# Nanobody variants against a YdhG-like domain-containing protein

The starting design is a 125-residue nanobody that sits on the strands and loops of a YdhG-like domain-containing protein, mainly through CDR2 and CDR3.

Target sequence: MKQLDDFYLKQEEPVKGVFLALKDIILKQDHNITHVLKYGMPFFCYKGKMFCYLWIHKKLKQPYIGIVEGKHFDEPFLIQEARSRMKIMMLNAGKDLPLEQIESILQKALNLYRSGIIKV

Starting design: QVQLQESGGGLVQPGSSLRLSCAASGFTFKDYDMHWVRQAPGKGPEWVSIIIAELVMTNYATSVKGRFSISRDNPSKTLYLQMNSLRPEDSAVYYCARSKFDDSSSSSTYKFDYRGQGTQVTVSS

Predicted starting complex, target first:
């Protein structure tokens, strides 16, 4: 709880505002979502199972949303890179968030857990 | 059959460098997180470093941060540890180990399901 707040407060703008907005967007998607700091990174869980996280791309220096079960999705905005299971959605901290795209992929990801494809 | 084979250890002087290798076989190497762990005589095991494939991140124990660098080559199924500015307290048997990413919120520790037989590193003047 306090470690999560410290994570967000220590971020520099414009990324700080993006991360705070994304936190609120993600938490609103389902009342069963909880928020934890793991591996020094902010993760979001559905009924105790991590489904997404927030981070900064090392080379691009831009924020992204990581989708833990991303291999289930073929949307062109999801990037795999060297990952086998996870995919990421890159964001641009200098632009408005693509809210409809974000909410669409979050709901698709949550549906894997709701339907039992990913066991909780 | 899962196998992890370490190599590259030796006897060196303080300030020297060594590069350890860990050859993996019998599993889909790119899907696992990989660790280095070391054990000095009469002491318990000490975690050294991790490379987490799915998060694209590395991390280190405070005692080696800035001196050691973990890397991997997925095509050759090989894990590496570049050790620079070696000190006598780095003397130990070094093991590579694997783990699966744990997506449960209740998990608090790394759980290694396999490790190698180790390679000896001795740093003495």
């Amino acid at each position: 709880m306090k470690q999560l707040d410290d994570f967000y407060l220590k971020q520099e703008e414009p990324v700080k505002g993006v991360f705070l907005a994304l936190k609120d967007i993600i938490l609103k998607q389902d009342h069963n979502i909880t928020h934890v700091l793991k591996y020094g990174m902010p993760f979001f869980c559905y009924k105790g199972k991590m489904f997404c996280y927030l981070w900064i791309h090392k080379k691009l220096k831009q924020p992204y949303i990581g989708i833990v079960e991303g291999k289930h999705f073929d949307e062109p905005f999801l990037i795999q890179e060297a990952r086998s299971r996870m995919k990421i959605m890159m964001l641009n901290a200098g632009k408005d968030l693509p809210l409809e795209q974000i909410e669409s992929i979050l709901q698709k990801a949550l549906n894997l857990y709701r339907s039992g494809i990913i066991k909780v | 059959q899962v196998q992890l084979q370490e190599s590259g250890g030796g006897l060196v002087q303080p300030g020297s460098s060594l590069r350890l290798s860990c050859a993996a076989s019998g599993f889909t190497f790119k899907d696992y997180d990989m660790h280095w762990v070391r054990q000095a005589p009469g002491k318990g095991p000490e975690w050294v470093s991790i490379i987490i494939a799915e998060l694209v991140m590395t991390n280190y124990a405070t005692s080696v941060k800035g001196r050691f660098s973990i890397s991997r080559d997925n095509p050759s199924k090989t894990l590496y540890l570049q050790m620079n500015s070696l000190r006598p307290e780095d003397s130990a048997v070094y093991y590579c180990a694997r783990s699966k990413f744990d997506d449960s919120s209740s998990s608090s520790t790394y759980k290694f399901d396999y490790r190698g037989q180790g390679t000896q590193v001795t740093v003495s003047s």

Numbering runs sequentially along each chain and follows no antibody scheme. All structures and outcomes here come from computation, not measurement.

In CDR2, binder L55 rests among target Y39, M41, F43, Y53 and M86, while binder E54 hydrogen-bonds to the backbone of the target's S84–M86 loop. Binder K30 and D31, in CDR1, reach target S84. In CDR3, binder F101 lies against target Y39, F43, M50 and M86, and binder D103 forms salt bridges with target K49 and R85.

Each trial mutates the parent sequence, meaning the best design so far, and is compared with it.

## Trial 1: L55H

Status of L55H: predicted affinity falls far below that of the parent sequence. Binder L55 occupies the hydrophobic patch around target M41, F43 and Y53, and the histidine variant cannot be placed reliably. A polar imidazole probably suits these methionine and aromatic side chains poorly.

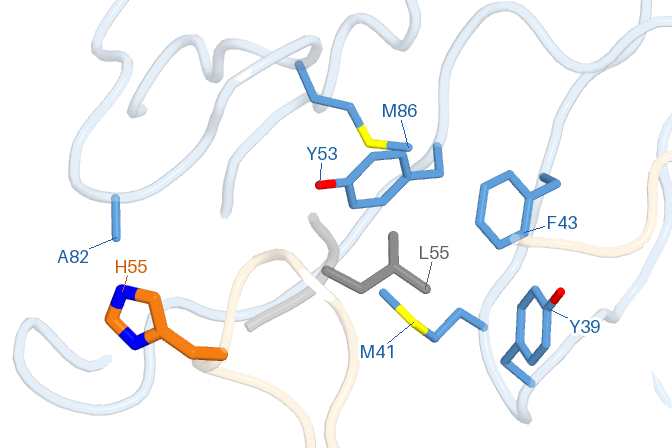
L55H laid onto the parent pose, with the old side chain gray, the new one orange, and target Y39, M41, F43, Y53 and M86 blue. Here and below, any dashes link polar atoms that lie close in one sampled model; a bond that most other predictions lack is treated as absent in the text.

## Trial 2: E54N/S107T/Y110G

According to the prediction, E54N/S107T/Y110G makes the binder much worse at holding the target. In the parent, binder E54 bonds to the target's S84–M86 backbone, while binder S107 and Y110 only graze target K38 and Y39, respectively. The variant has no dependable pose, and the loss cannot be assigned to any one mutation.

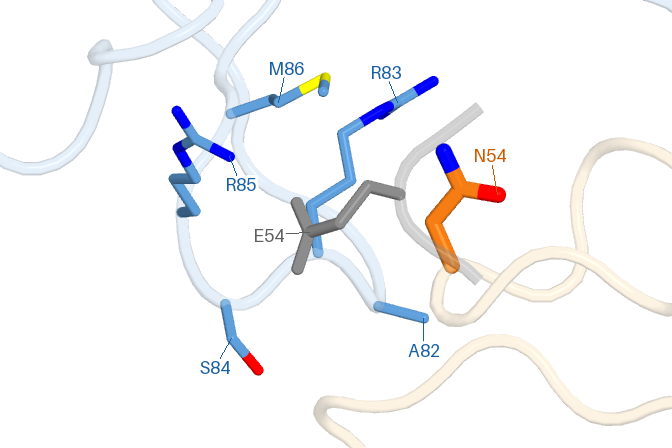
E54N laid onto the parent pose beside target residues A82 through M86.

## Trial 3: L55G

Annotation for the binder: L55G is predicted to make it bind the target far worse. Glycine removes the side chain that meets target Y39, M41, F43, Y53 and M86, and no convincing pose remains. Together with L55H, this suggests that the position needs nonpolar bulk.

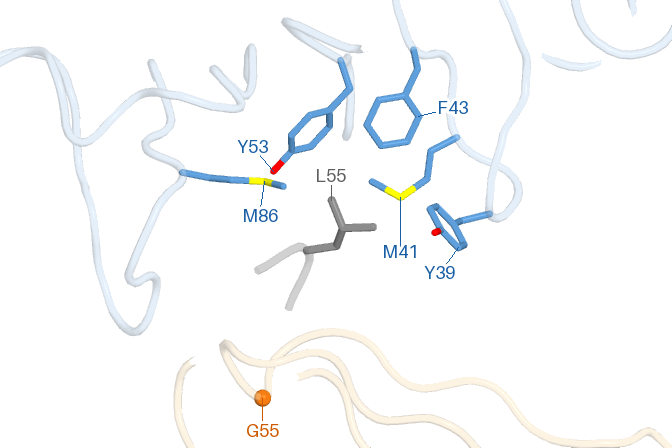
L55G laid onto the parent pose among target Y39, M41, F43, Y53 and M86.

## Trial 4: E54G/S105G/Y110R

It seems that E54G/S105G/Y110R, placed in the parent sequence, is strongly unfavorable to predicted binding. The glycines remove side chains that hydrogen-bond to the target backbone, binder E54 at S84–M86 and binder S105 at G48. Arginine replaces a ring that brushes target Y39. Lost bonds and added flexibility may both contribute, but the pose is uncertain and the effects cannot be separated.

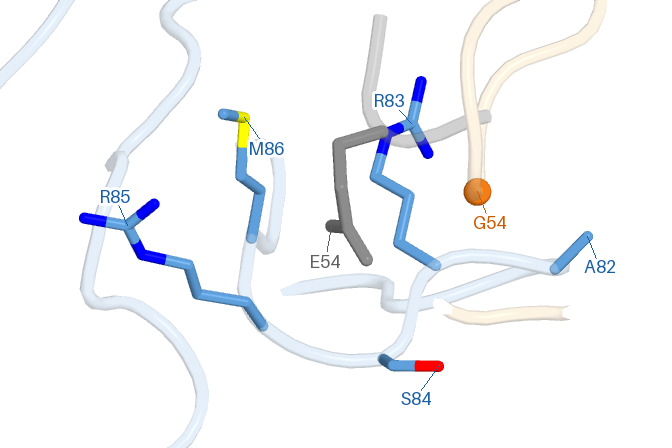
E54G laid onto the parent pose beside target residues A82 through M86.

## Trial 5: K30Q

K30Q, compared with the parent sequence, is predicted to enhance affinity for the target. Binder K30 hydrogen-bonds to target S84, whereas Q30 makes no lasting contact, and binder E54 gains a hydrogen bond to that serine. The benefit may therefore be indirect, through a better fit of E54 against the target loop. K30Q is carried forward.

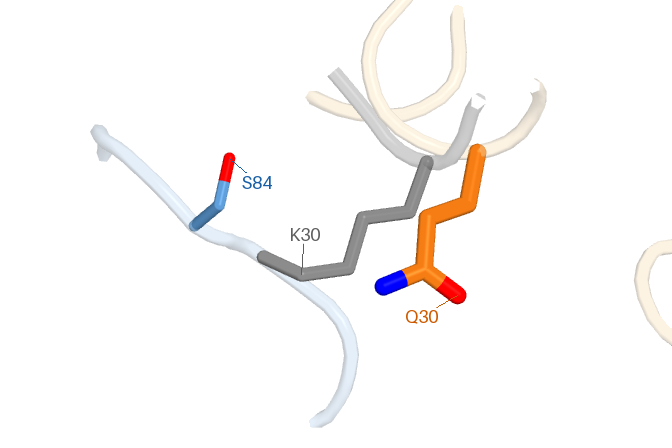
K30Q near target S84.

## Trial 6: D103L

It would seem that D103L leaves predicted affinity much lower. Binder D103 has salt bridges to target K49 and R85 and a backbone hydrogen bond with target M50, although it lies near the like charge of target E69. Leucine trades these for packing against target V68, and binder S105 loses target C45 and G48. In this pose, the new nonpolar contact apparently cannot repay the losses.

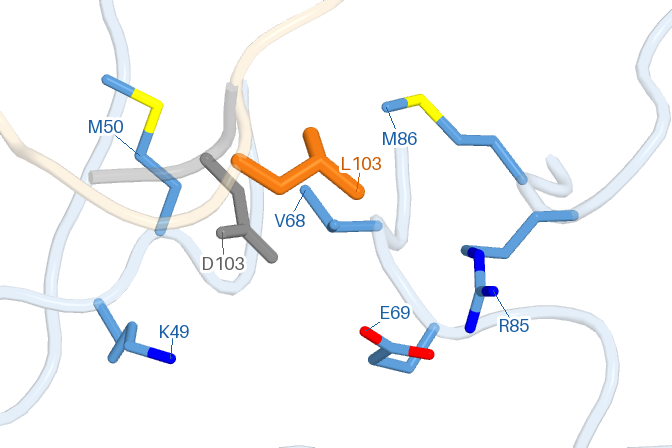
D103L with target K49, M50, V68, E69 and R85.

## Trial 7: A53P/E54A/D103L

Status of A53P/E54A/D103L: predicted affinity improves over the parent sequence. Binder position 53 has no steady contact before or after, and A54 gives up the glutamate's hydrogen bonds, only brushing target R83 and M86. The pose shifts, and binder L103, in place of the salt-bridging aspartate, lies against target F43, M50 and V68.

Binder I50, V56 and M57 gain packing against target Y39, A82 and W55, respectively. Binder L55 leaves target Y39, binder F101 leaves target M50, and binder D102 loses a salt bridge to target K38. Since D103L alone is harmful, the CDR2 mutations plausibly permit a pose that seats the leucine better. All three are carried forward.

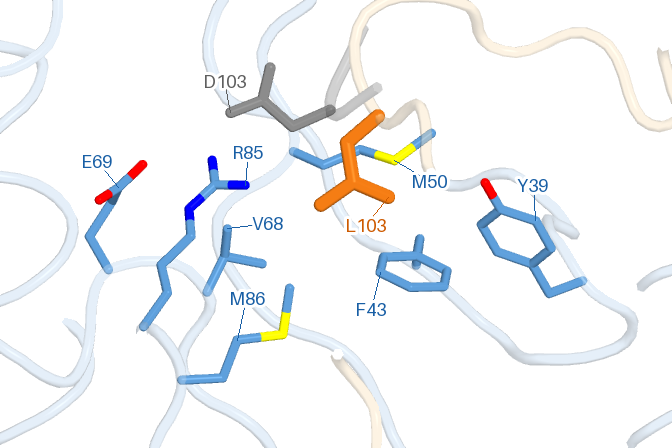
D103L with target Y39, F43, M50, V68 and R85.

## Trial 8: D102S

According to the prediction, D102S makes the binder far worse at holding the target. Binder D102 hydrogen-bonds through its backbone to target K38 and Y39, and the variant yields no trustworthy pose. Serine has the same backbone, so these contacts do not explain the loss. The aspartate may help shape CDR3 or complement nearby positive charge.

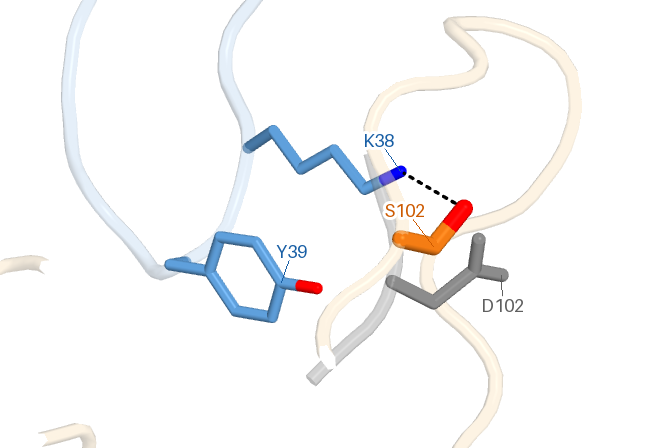
D102S beside target K38 and Y39.

## Trial 9: N59M

Annotation for the binder: N59M is expected to make it bind much worse. Binder N59 hydrogen-bonds to the backbone of target Y39 and rests on target W55, whereas methionine only skims Y39. That target tyrosine gains contact with binder L55 and L103 but loses binder I50. The rearranged packing seems a poor substitute for the amide's hydrogen bond.

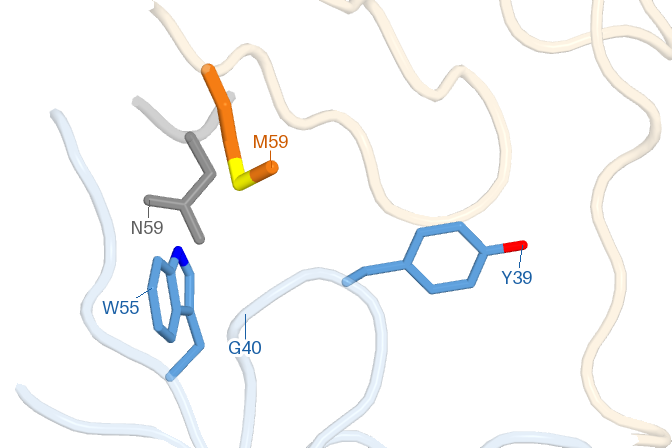
N59M beside target Y39, G40 and W55.

## Trial 10: M57E

It seems that M57E, placed in the parent sequence, is favorable to predicted binding. Binder M57 lies against target M41 and W55. Glutamate gives up M41, keeps the packing on W55 and hydrogen-bonds to target W55 and Y64. The backbone of binder L55 also gains a bond to target R83. A carboxylate likely suits this spot because both aromatic side chains offer hydrogen-bond donors. M57E is carried forward.

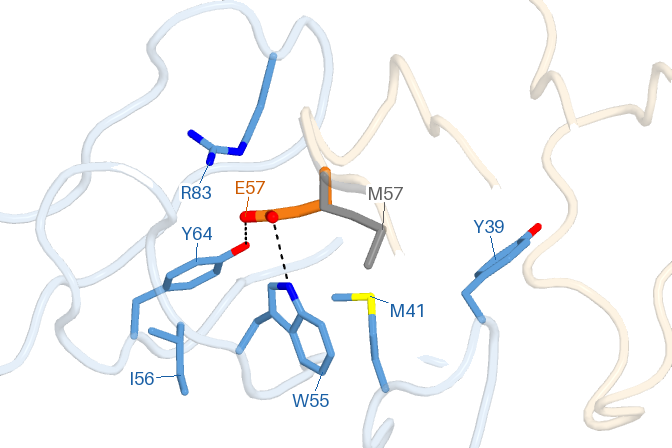
M57E with target M41, W55, Y64 and R83.

## Trial 11: N59I

N59I, compared with the parent sequence, is predicted to reduce affinity. Isoleucine stays against target W55 but cannot make asparagine's hydrogen bond to the target Y39 backbone. Binder E57 picks up contact with target M41. As with N59M, the missing polar bond is the likely cost.

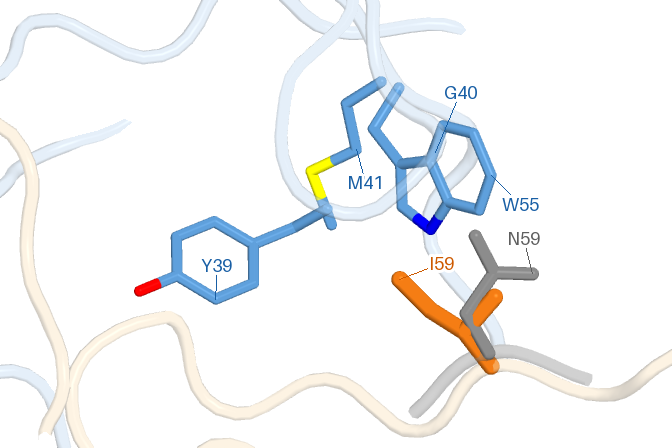
N59I beside target Y39, G40, M41 and W55.

## Trial 12: L103D

It would seem that L103D leaves computed affinity far lower. Aspartate recovers its salt bridges to target K49 and R85 and its backbone bond with M50, but leaves target F43 and V68 and sits near the negative E69. Binder F101 regains target M50. Target K38 gains bonds with binder D102 and S104 and loses those with S105 and S107.

This reversal isolates the value of L103 in the current parent. Set beside trial 6, it indicates that the preferred residue here depends on the CDR2 sequence.

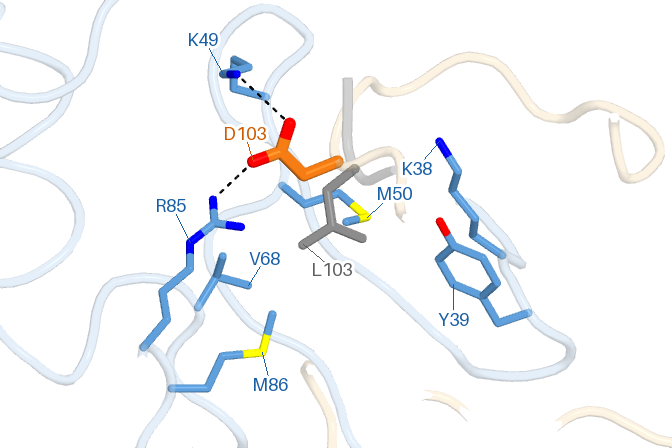
L103D with target K38, K49, M50, V68 and R85.

## Trial 13: S105W

Status of S105W: predicted affinity is diminished versus the parent sequence. The backbone bond from binder S105 to target K38 disappears, and tryptophan only grazes target C45 and G48. Binder D33 and S104 gain bonds to target Y39 and K38, respectively, while binder L55 loses its bond to target R83. The large ring seems to disturb the loop without finding a surface to cover.

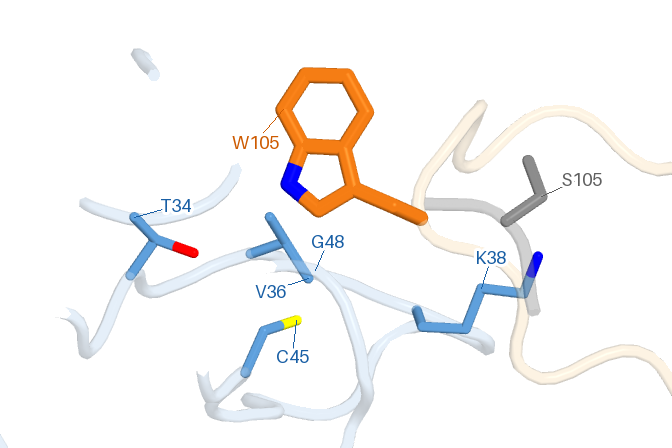
S105W near target V36, K38, C45 and G48.

## Trial 14: A54L/K100R/Y110G

According to the prediction, A54L/K100R/Y110G makes the binder much worse at holding the target. In the parent, binder A54 lightly touches target R83 and M86, and target Y39 is brushed by binder K100 and packed by binder Y110. The variant has no reliable pose. Crowding at position 54 or loss of the tyrosine ring could be responsible, but none of the mutations is tested alone.

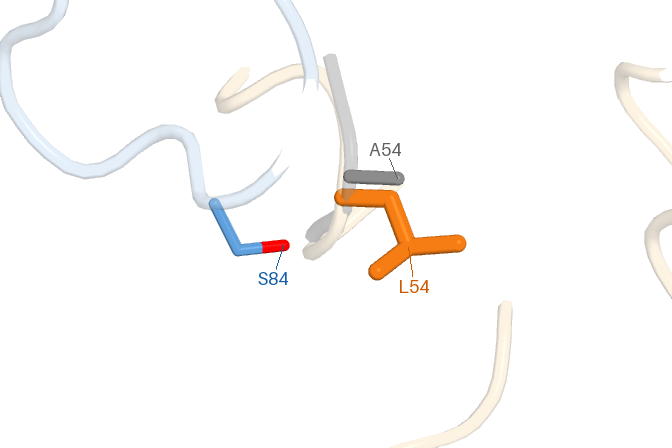
A54L near target S84.

## Trial 15: L103Y

Annotation for the binder: L103Y makes it bind worse in the prediction. Tyrosine keeps target V68, reaches target R85 and M86 and forms a backbone bond with target M50, but loses leucine's packing on F43 and M50. The neighboring CDR3 contacts rearrange as they do with L103D. The longer, flat side chain probably fits this hydrophobic patch less well.

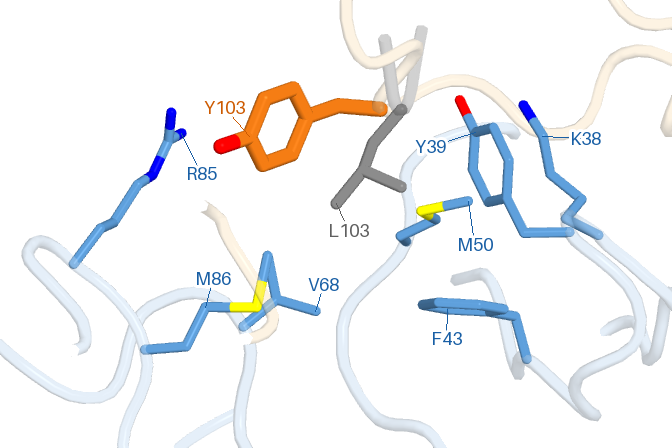
L103Y with target F43, M50, V68, R85 and M86.

## Trial 16: S107E

It seems that S107E, placed in the parent sequence, is unfavorable to modelled binding. Serine and glutamate both hydrogen-bond through the backbone to target K38, so the contacts leave the decline unexplained.

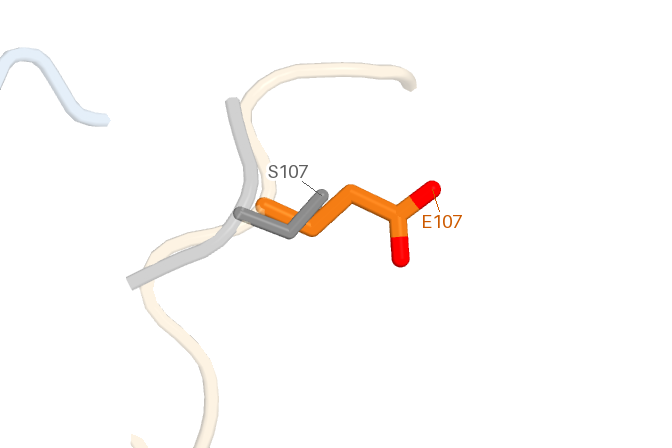
S107E, with no target residue close enough to be drawn.

## Trial 17: F101D

F101D, compared with the parent sequence, is predicted to reduce affinity sharply. Binder F101 lies against target Y39 and M86, while aspartate finds no stable partner. Binder L55 and D102 also lose backbone bonds to target R83 and Y39, respectively, and binder L103 leaves target M50. The ring likely both covers nonpolar surface and steadies the surrounding interface.

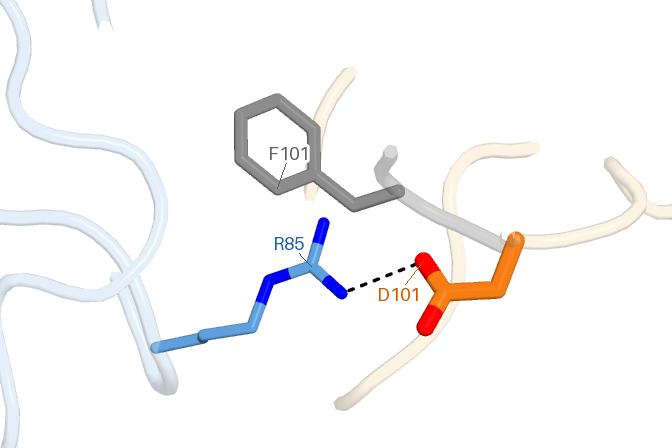
F101D near target R85, with the parent binder laid onto the new pose.

## Trial 18: L103K/S105G/S106D

It would seem that L103K/S105G/S106D leaves predicted affinity much lower. In the parent, binder L103 covers target F43, M50 and V68, binder S105 bonds through its backbone to target K38, and binder S106 skims target V36, L37 and M50. The variant cannot be placed with confidence. A charge on the hydrophobic patch is a plausible cause, though the other mutations may contribute.

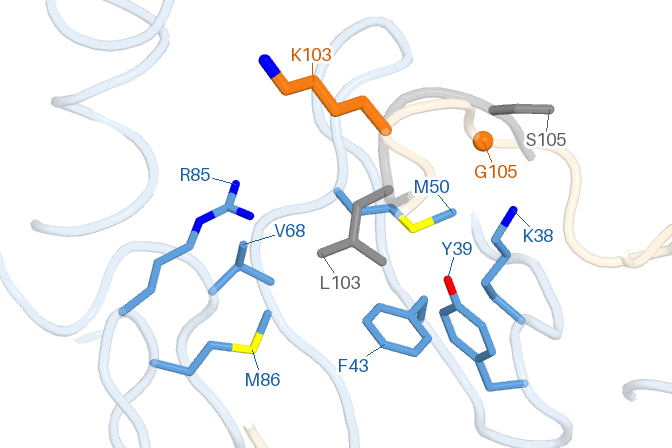
L103K and S105G laid onto the parent pose near target K38, F43, M50 and V68.

## The best design and what the target wants

The best design is the trial 10 variant, which carries K30Q/A53P/E54A/M57E/D103L. It is predicted to bind far better than the starting design, and its interface is modelled with confidence.

Final sequence: QVQLQESGGGLVQPGSSLRLSCAASGFTFQDYDMHWVRQAPGKGPEWVSIIIPALVETNYATSVKGRFSISRDNPSKTLYLQMNSLRPEDSAVYYCARSKFDLSSSSSTYKFDYRGQGTQVTVSS

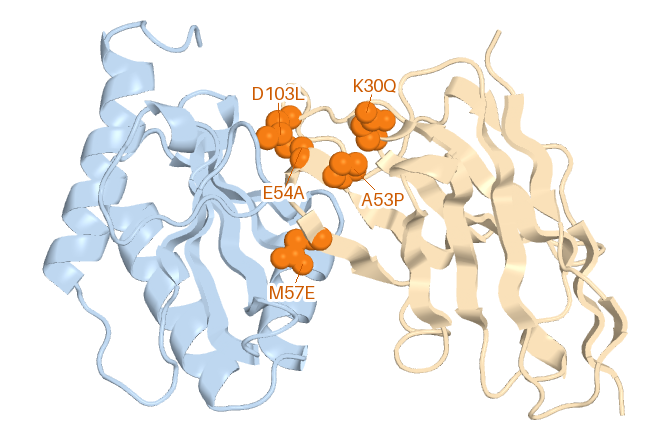
The final complex, with the target pale blue, the binder pale orange and the side chains that differ from the start as orange spheres.

The predictions favor a hydrophobic center. Binder L55 covers target M41, F43, Y53 and M86, binder F101 meets target Y39 and M86, and binder L103 covers target F43, M50 and V68. Leucine outperforms aspartate at 103 only in designs that also carry P53 and A54, so these residues are best kept together. Binder I50, I52 and Y110 add packing around target Y39, and binder V56 rests on target A82 and R83.

Around that center, the predictions favor specific polar partners: a carboxylate at binder 57 for target W55 and Y64, and an amide at binder 59 for the target Y39 backbone. They also favor glutamine over lysine at binder 30, and keeping binder D102, S105 and S107, whose backbones engage target K38.

They disfavor a polar or missing side chain at binder 55, aspartate at 101, tyrosine at 103, nonpolar replacements at 59 and a bulky ring at 105. Every variant that replaces binder Y110 also fares badly, though always alongside other mutations, so keeping that tyrosine is the cautious choice.